# Substitutions in a minibinder against a Pedobacter DUF6932 family protein

The binder covers a largely helical surface of a DUF6932 family protein from Pedobacter, where a patch of nonpolar side chains is bordered by charged and polar ones. All structures and outcomes here are computed rather than measured, with the effect of each substitution inferred from how the predicted interface scores.

Target sequence, which may be one domain of the protein: MIPNFDNTGYLPEGIYDATIAEYEQRFVYNVVRKEIHAGLLRLLKELKTIGCKSVFIDGSFVTLKEHPKDVDVCWDNRGVDLAEAEKKLPILWDMTHPRLAQQTLFRADVFPAFALEVGSKKMFLDFFQQIKHEEHIKKGIIKIDIL

Starting design, a minibinder of 94 residues: SKRRKRLLKKYTKQYRELRKQAHALYGVEGTGGDDDDEADAEAEKGMSPADQLVHKAIIARSKKAIKEKDVDALRKLVKAFRLFVRIDRELLAQ

The predicted pose of the binder on its target:
């Protein structure tokens, strides 16, 4: 069950398991969000083909912001044959700003959940649970099983 | 540089081929030239609303990258376009 936002407009700290239907009911409520979500669904279909079992959704899409511009997605890279994944979906490794390929095809910035973000030396999953500019304050994210 | 000009030409050619492949998936015969906007629009009639938006974005952003001679942007857009065409081809084959 996805909790209500706290008074800052973020999910409370935690990782909340949700079905795709629960996620859609809560977050895909207007035209702008539906257009972005179609990109996410395209991404999830491709992630299944490389054996990815779950994703973590974060960023402004899972906040009070009515019209987010994209969605942030961390894919569970554990147990995935990364060499084969890179051959099949090289777009997942195209992570240089502004992530034009990922943004154009998936409306998303896409990150490996359990890999180190070089600047912070934290896993991407942990990095995205932090509020920008206030790293001591954490926010919640959504986990969706896709296999 | 000479290498950047060669890469721009290469990726522009790949973009044009992918654009033509997208037309062909929906039974549309484009000219293969830069002025294929009518073929784009005709092919888009066969796409879902979501795929139409992605196709429009790929074309618009690729044209911008070519105009600006932005090799890195065009390379990324060709990667996105190739995956877009593969996904649609697989969908239509089902």
């Amino acid at each position: 069950m996805i909790p209500n936002f706290d008074n800052t407009g973020y999910l409370p700290e935690g990782i909340y398991d949700a079905t795709i239907a629960e996620y859609e009911q809560r977050f895909v409520y207007n035209v702008v969000r539906k257009e972005i979500h179609a990109g996410l669904l395209r991404l999830l279909k491709e992630l299944k083909t490389i054996g990815c079992k779950s994703v973590f959704i974060d960023g402004s899409f899972v906040t009070l912001k009515e019209h987010p511009k994209d969605v942030d997605v961390c894919w569970d890279n554990r147990g995935v044959d990364l060499a084969e994944a890179e051959k099949k979906l090289p777009i997942l490794w195209d992570m240089t700003h502004p992530r034009l390929a990922q943004q154009t095809l998936f409306r998303a910035d896409v990150f490996p959940a359990f890999a180190l973000e070089v600047g912070s030396k934290k896993m991407f999953l942990d990095f995205f649970q932090q509020i920008k500019h206030e790293e001591h304050i954490k926010k919640g994210i959504i986990k969706i099983d896709i296999l | 540089s000479k290498r950047r000009k060669r890469l721009l030409k290469k990726y522009t050619k790949q973009y044009r081929e992918l654009r033509k492949q997208a037309h062909a998936l929906y039974g549309v015969e484009g000219t293969g030239g830069d002025d294929d906007d009518e073929a784009d629009a005709e092919a888009e009639k066969g796409m879902s609303p979501a795929d139409q938006l992605v196709h429009k974005a790929i074309i618009a952003r690729s044209k911008k990258a070519i105009k600006e001679k932005d090799v890195d942007a065009l390379r990324k857009l060709v990667k996105a376009f190739r995956l877009f065409v593969r996904i649609d081809r697989e969908l239509l084959a089902q």

On the target, Ile91, Leu100, Ala101, Thr104, Leu105 and Phe106 lie in helices and, with Leu89 from a loop, make up the mostly nonpolar patch. Helical residues Glu35, Arg42, Lys45, Glu46 and Lys88 bring charge to the site, and Asp94 and Thr96 add polar groups from a loop. The binder meets this surface with its third and fourth helices.

Each design carries a single substitution in the working design, the best sequence found up to that point, and is compared with it. The starting design is the first working design.

## Ala60Ser

Ala60Ser, in the binder's third helix, scores about level with the working design and is not kept. Neither alanine nor serine makes a lasting contact with the target, so the added hydroxyl has no partner across the interface. Nearby, binder Ile58 stops packing against target Thr104, at no evident cost.

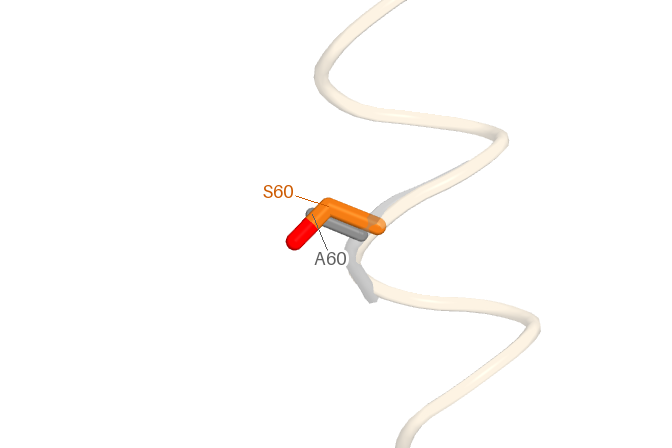
Binder substitution Ala60Ser, with the old side chain in gray and the new one in orange; target residues, blue in these close-ups, are too distant to be drawn here. The close-ups each come from a single predicted structure, whose polar contacts are dashed; the text counts only contacts that most of the models share.

## Lys79Ile

With Lys79Ile in the fourth helix, the design scores far above the working design and takes its place. The lysine has no stable contact with the target, whereas the isoleucine packs against target Ile91. A branched hydrocarbon suits this nonpolar neighbor, and extending the hydrophobic interface is the likely source of the gain.

Other contacts shift as well. Binder Arg75 forms a salt bridge with target Asp94, binder Lys76 gains a hydrogen bond to the backbone of target Thr96, and binder Ile58 loses its contact with target Thr104. Ile79 is carried into the designs that follow.

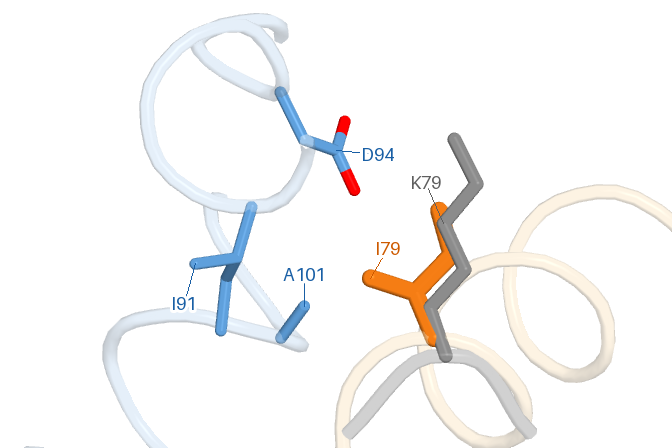
Binder substitution Lys79Ile, with target Ile91, Asp94 and Ala101.

## Leu83Val

Leu83Val scores below the working design, so the leucine stays. From the fourth helix, Leu83 lies against target Leu89 and Leu105. Valine keeps the contact with Leu105 but exchanges Leu89 for target Ile91. It is shorter by one carbon and less favorable in a helix, and it probably fills the space between the two target leucines less well.

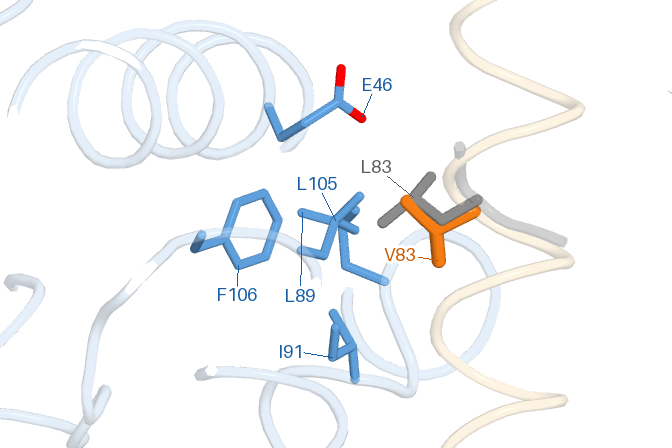
Binder substitution Leu83Val, with target Glu46, Leu89, Ile91, Leu105 and Phe106.

## Arg86Tyr

The Arg86Tyr design falls far below the working design and is set aside. Arg86, further along the fourth helix, forms a salt bridge with target Glu46 and a hydrogen bond to the backbone of target Lys88, although it also lies near that lysine's positive charge. Tyrosine holds no consistent contact with the target. The arginine's charge pairing and hydrogen bond appear to be worth much more than any relief from repulsion by Lys88.

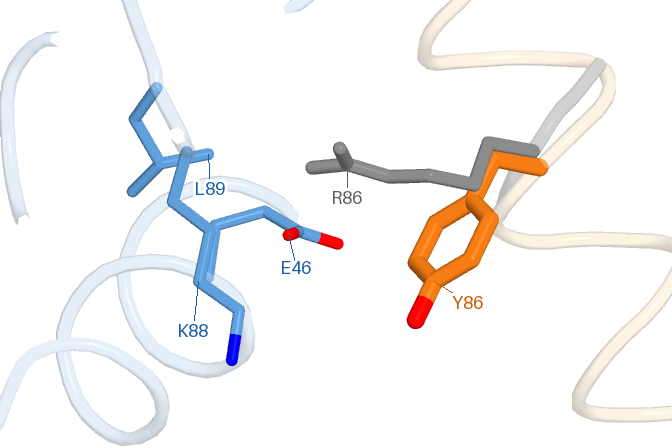
Binder substitution Arg86Tyr, with target Glu46, Lys88 and Leu89.

## Leu77Trp

Substituting Leu77Trp gives a score far below that of the working design, which is retained. Leu77, in the fourth helix, rests against target Leu100 and Thr104. With tryptophan, the binder cannot be placed reliably on the target, so no new contacts can be described. One plausible reading is that the large, rigid indole does not fit the space that leucine occupies.

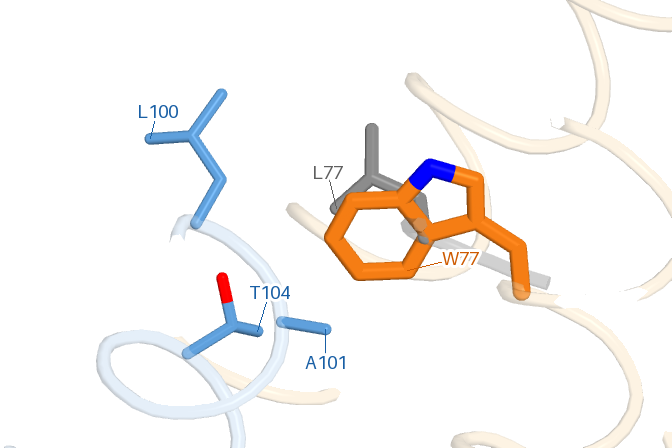
Binder substitution Leu77Trp, with target Leu100, Ala101 and Thr104.

## Arg86Glu

Arg86Glu also scores far below the working design and is dropped. The prediction settles on no dependable binding arrangement. Reversing the charge might in principle suit target Lys88, but it removes the salt bridge to target Glu46 and would set one carboxylate beside another. Glutamate also cannot donate the arginine's hydrogen bond to the Lys88 backbone. Together with the tyrosine result, this suggests that the position needs a positively charged donor.

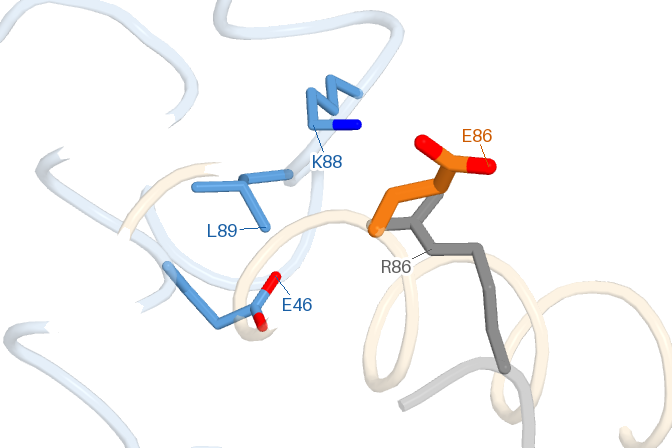
Binder substitution Arg86Glu, laid onto the earlier design's pose, with target Glu46, Lys88 and Leu89.

## Ile79Phe

Ile79Phe places the design far below the working design, and isoleucine is kept. The phenylalanine still meets target Ile91 and additionally reaches target Pro90, while the salt bridge between binder Arg75 and target Asp94 disappears. Hydrophobic character alone is evidently insufficient. The ring may be too bulky to sit as isoleucine does, though the contacts do not fully account for so large a drop.

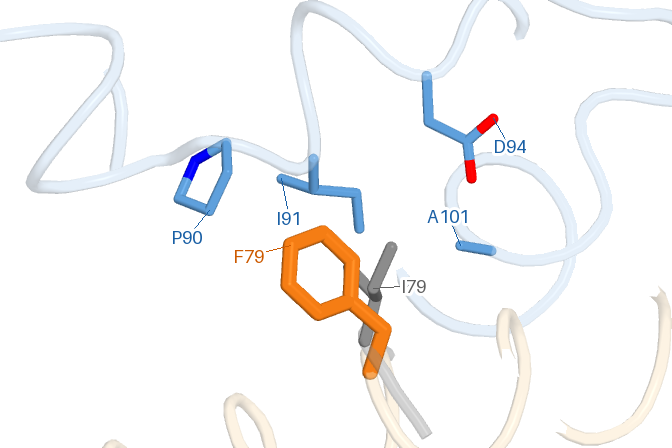
Binder substitution Ile79Phe, with target Pro90, Ile91, Asp94 and Ala101.

## Leu83Tyr

The design with Leu83Tyr scores below the working design and is not carried forward. Tyrosine retains the leucine's contacts with target Leu89 and Leu105, adds packing against target Ile91, and forms a hydrogen bond to the backbone of target Lys88. However, neighboring binder Phe84 loses its contact with Leu105, which suggests that the larger side chain disturbs the fit around it. With valine also scoring below leucine, the position seems to reward a particular size and shape more than additional contacts.

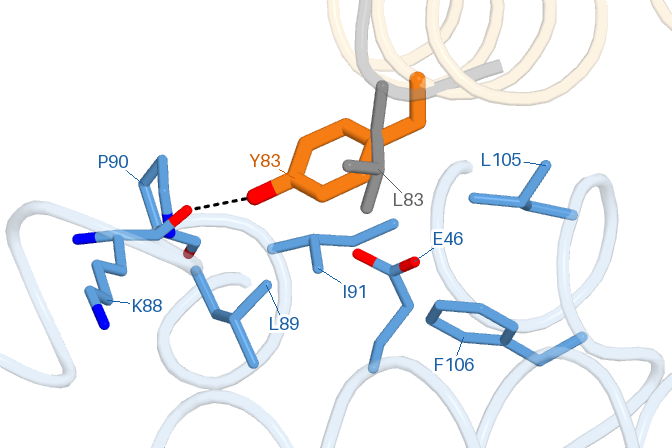
Binder substitution Leu83Tyr, with target Glu46, Lys88, Leu89, Pro90, Ile91, Leu105 and Phe106.

## Leu83Lys

Leu83Lys scores far below the working design and is discarded. The lysine still lies along target Leu89 and Leu105, and it now packs against target Glu46 and forms a salt bridge with it. At the same time, binder Arg86 loses its own salt bridge to Glu46. The new ion pair therefore seems only to displace an existing one, while bringing a charge into a mostly nonpolar site.

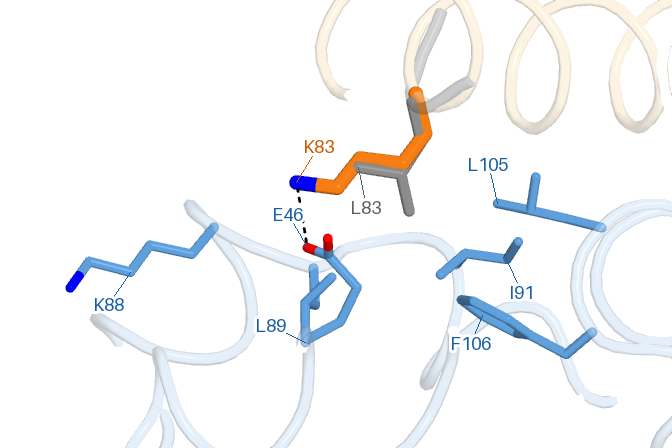
Binder substitution Leu83Lys, with target Glu46, Lys88, Leu89, Ile91, Leu105 and Phe106.

## Arg61Asn

In the third helix, Arg61Asn yields a score below the working design's, and the arginine remains. Arg61 forms a hydrogen bond with target Thr104, whereas asparagine only grazes Thr104 and target Leu100. An amide can form hydrogen bonds too, but this one is probably too short to bridge the distance that arginine spans.

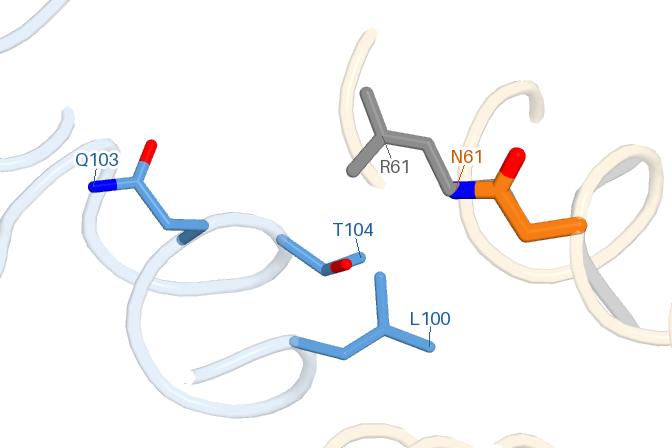
Binder substitution Arg61Asn, with target Leu100, Gln103 and Thr104.

## Ala73Gly

Ala73Gly leaves the score essentially unchanged, and the working design stands. In the fourth helix, both the alanine and the glycine make only glancing contact with target Leu100. The methyl group appears to add little to the interface, and glycine's usual tendency to loosen a helix does not show in the outcome.

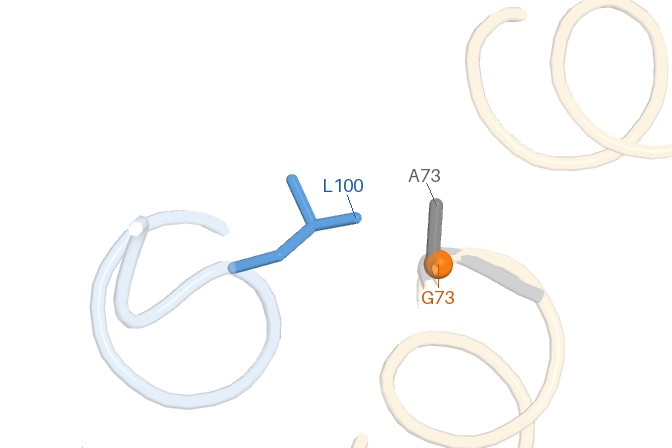
Binder substitution Ala73Gly, with target Leu100.

## Leu77Phe

With Leu77Phe, the score drops far below that of the working design, so the substitution is not adopted. Phenylalanine keeps the leucine's contact with target Leu100 but loses the one with target Thr104. Adjacent binder Lys76 also gives up its hydrogen bond to the backbone of target Thr96. As with tryptophan, an aromatic ring seems a poor match for this space, and it may shift this part of the helix against the target.

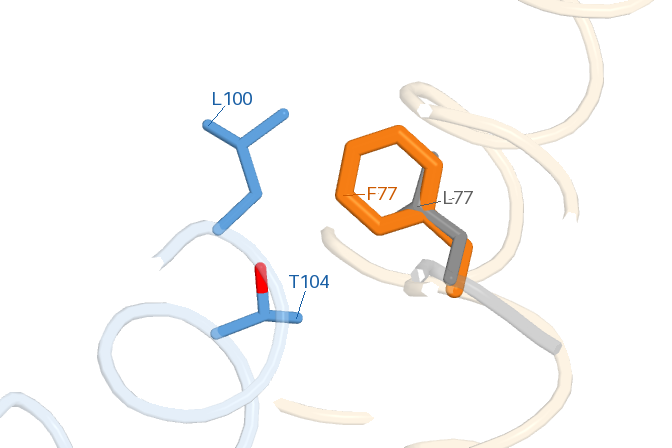
Binder substitution Leu77Phe, with target Leu100 and Thr104.

## Lys76Gln

Lys76Gln scores on a par with the working design, which keeps its lysine. Lys76 packs against target Asp94 and Leu100 and forms hydrogen bonds with both the side chain and the backbone of target Thr96. Glutamine preserves that packing and the bond to the threonine side chain. It also contacts target Ala101, and its backbone partner becomes Leu100 instead of Thr96. A long polar side chain seems to serve here with or without a charge.

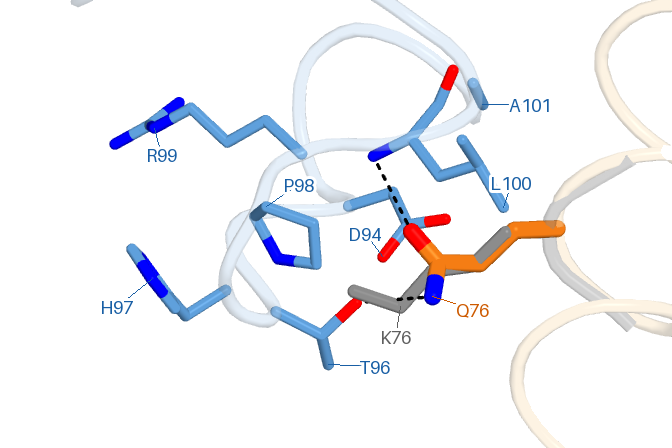
Binder substitution Lys76Gln, with target Asp94, Thr96, His97, Pro98, Arg99, Leu100 and Ala101.

## Asp88Gln

The Asp88Gln design scores above the working design and replaces it. Neither residue at this position in the fourth helix makes a persistent contact with the target, so the contacts do not explain the gain. Glutamine is generally more favorable than aspartate within a helix, and the substitution removes a negative charge, so an indirect effect is possible. The working design now carries Ile79 and Gln88.

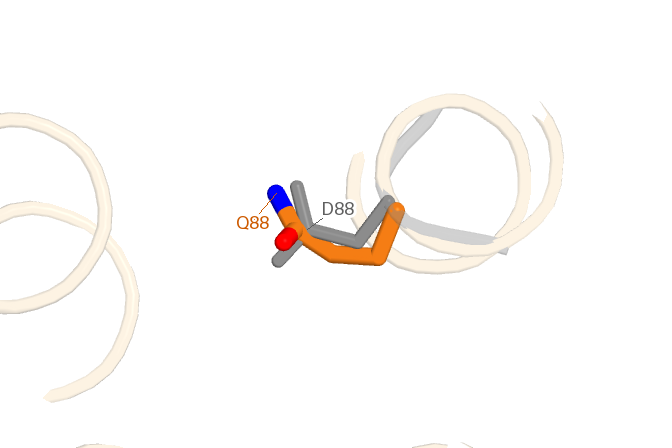
Binder substitution Asp88Gln, with no target residue near enough to be drawn.

## Arg75His

Arg75His makes no appreciable difference to the score and is not kept. Arg75, in the fourth helix, forms a salt bridge with target Asp94, while histidine has no lasting contact with the target. This ion pair thus appears dispensable. By inference, its appearance with Lys79Ile and its loss with Ile79Phe are unlikely to be the main cause of either outcome.

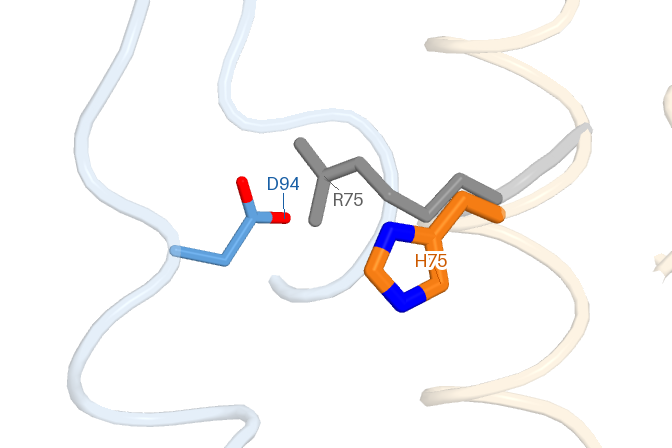
Binder substitution Arg75His, with target Asp94.

## Leu77Lys

Leu77Lys comes out far below the working design, and leucine is retained. No reliable placement of the binder emerges. Lysine would bring a charged group to where leucine packs against target Leu100 and Thr104, presumably at a cost in lost hydration. Taken with the two aromatic variants, this points to a need for a side chain that is both nonpolar and moderate in size.

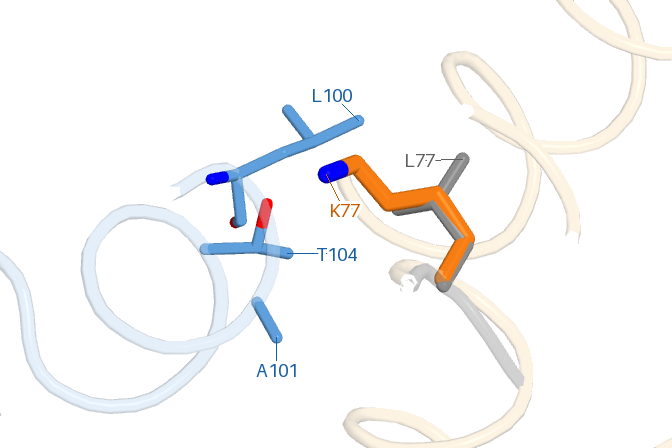
Binder substitution Leu77Lys, laid onto the earlier design's pose, with target Leu100, Ala101 and Thr104.

## Asp51Leu

The score for Asp51Leu lies far below that of the working design, which is unchanged. Asp51, in the third helix, forms a salt bridge with target Arg42. Leucine cannot pair with that charge, and the position of the binder on the target becomes uncertain. The ion pair may help to anchor the third helix, although a single variant cannot separate its loss from other effects of the leucine.

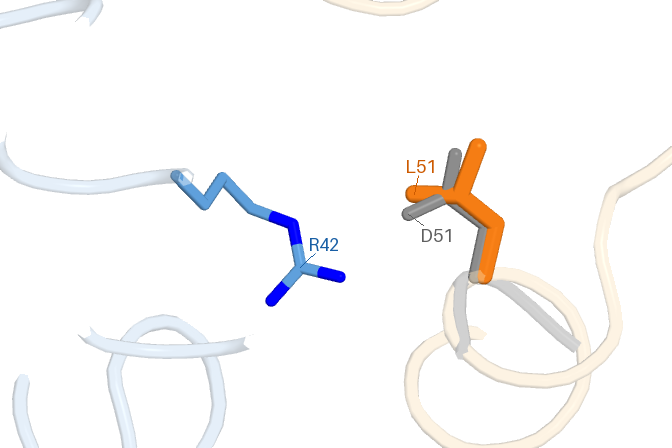
Binder substitution Asp51Leu, laid onto the earlier design's pose, with target Arg42.

## Leu91Gln

Leu91Gln scores about the same as the working design and is not taken up. Binder Leu91, near the end of the fourth helix, only brushes target Lys45, and glutamine makes no sustained contact. This position seems peripheral enough to accept either a nonpolar or a polar side chain.

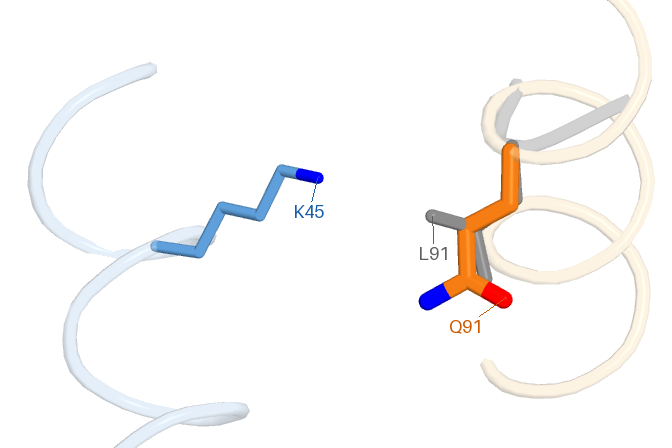
Binder substitution Leu91Gln, with target Lys45.

## The final design

The best design overall combines Lys79Ile and Asp88Gln. It scores far above the starting design, and its interface is predicted with confidence.

Final sequence: SKRRKRLLKKYTKQYRELRKQAHALYGVEGTGGDDDDEADAEAEKGMSPADQLVHKAIIARSKKAIKEKDVDALRKLVIAFRLFVRIQRELLAQ

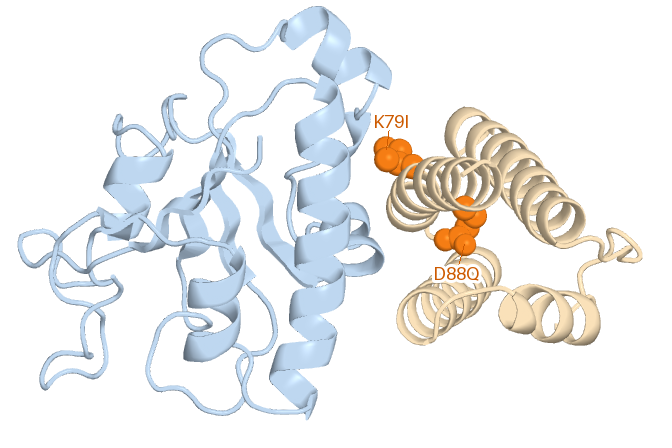
The whole final complex, with the target in pale blue, the binder in pale orange and the side chains that differ from the start as orange spheres.

## What this target wants from a binder

The predictions favor medium-sized aliphatic side chains along the fourth helix: binder Leu77 against target Leu100 and Thr104, binder Ile79 against target Ile91, and binder Leu83 against target Leu89 and Leu105. Binder Val54, Ala80, Phe84 and Ile87 complete the modelled packing but are not varied here.

Around this core, the predictions favor an acidic residue at binder position 51 for target Arg42, an arginine at 86 for target Glu46 and the Lys88 backbone, and a long hydrogen-bond donor at 61 for target Thr104. Binder position 76 accepts lysine or glutamine, and glutamine is preferred to aspartate at 88 for reasons the contacts leave open. Binder positions 60, 73, 75 and 91 tolerate the substitutions tried.

The predictions argue against aromatic rings at binder positions 77, 79 and 83, lysine at any of those three, and the shorter valine at 83. They also disfavor giving up the charge pairs at 51 and 86 or shortening the side chain at 61.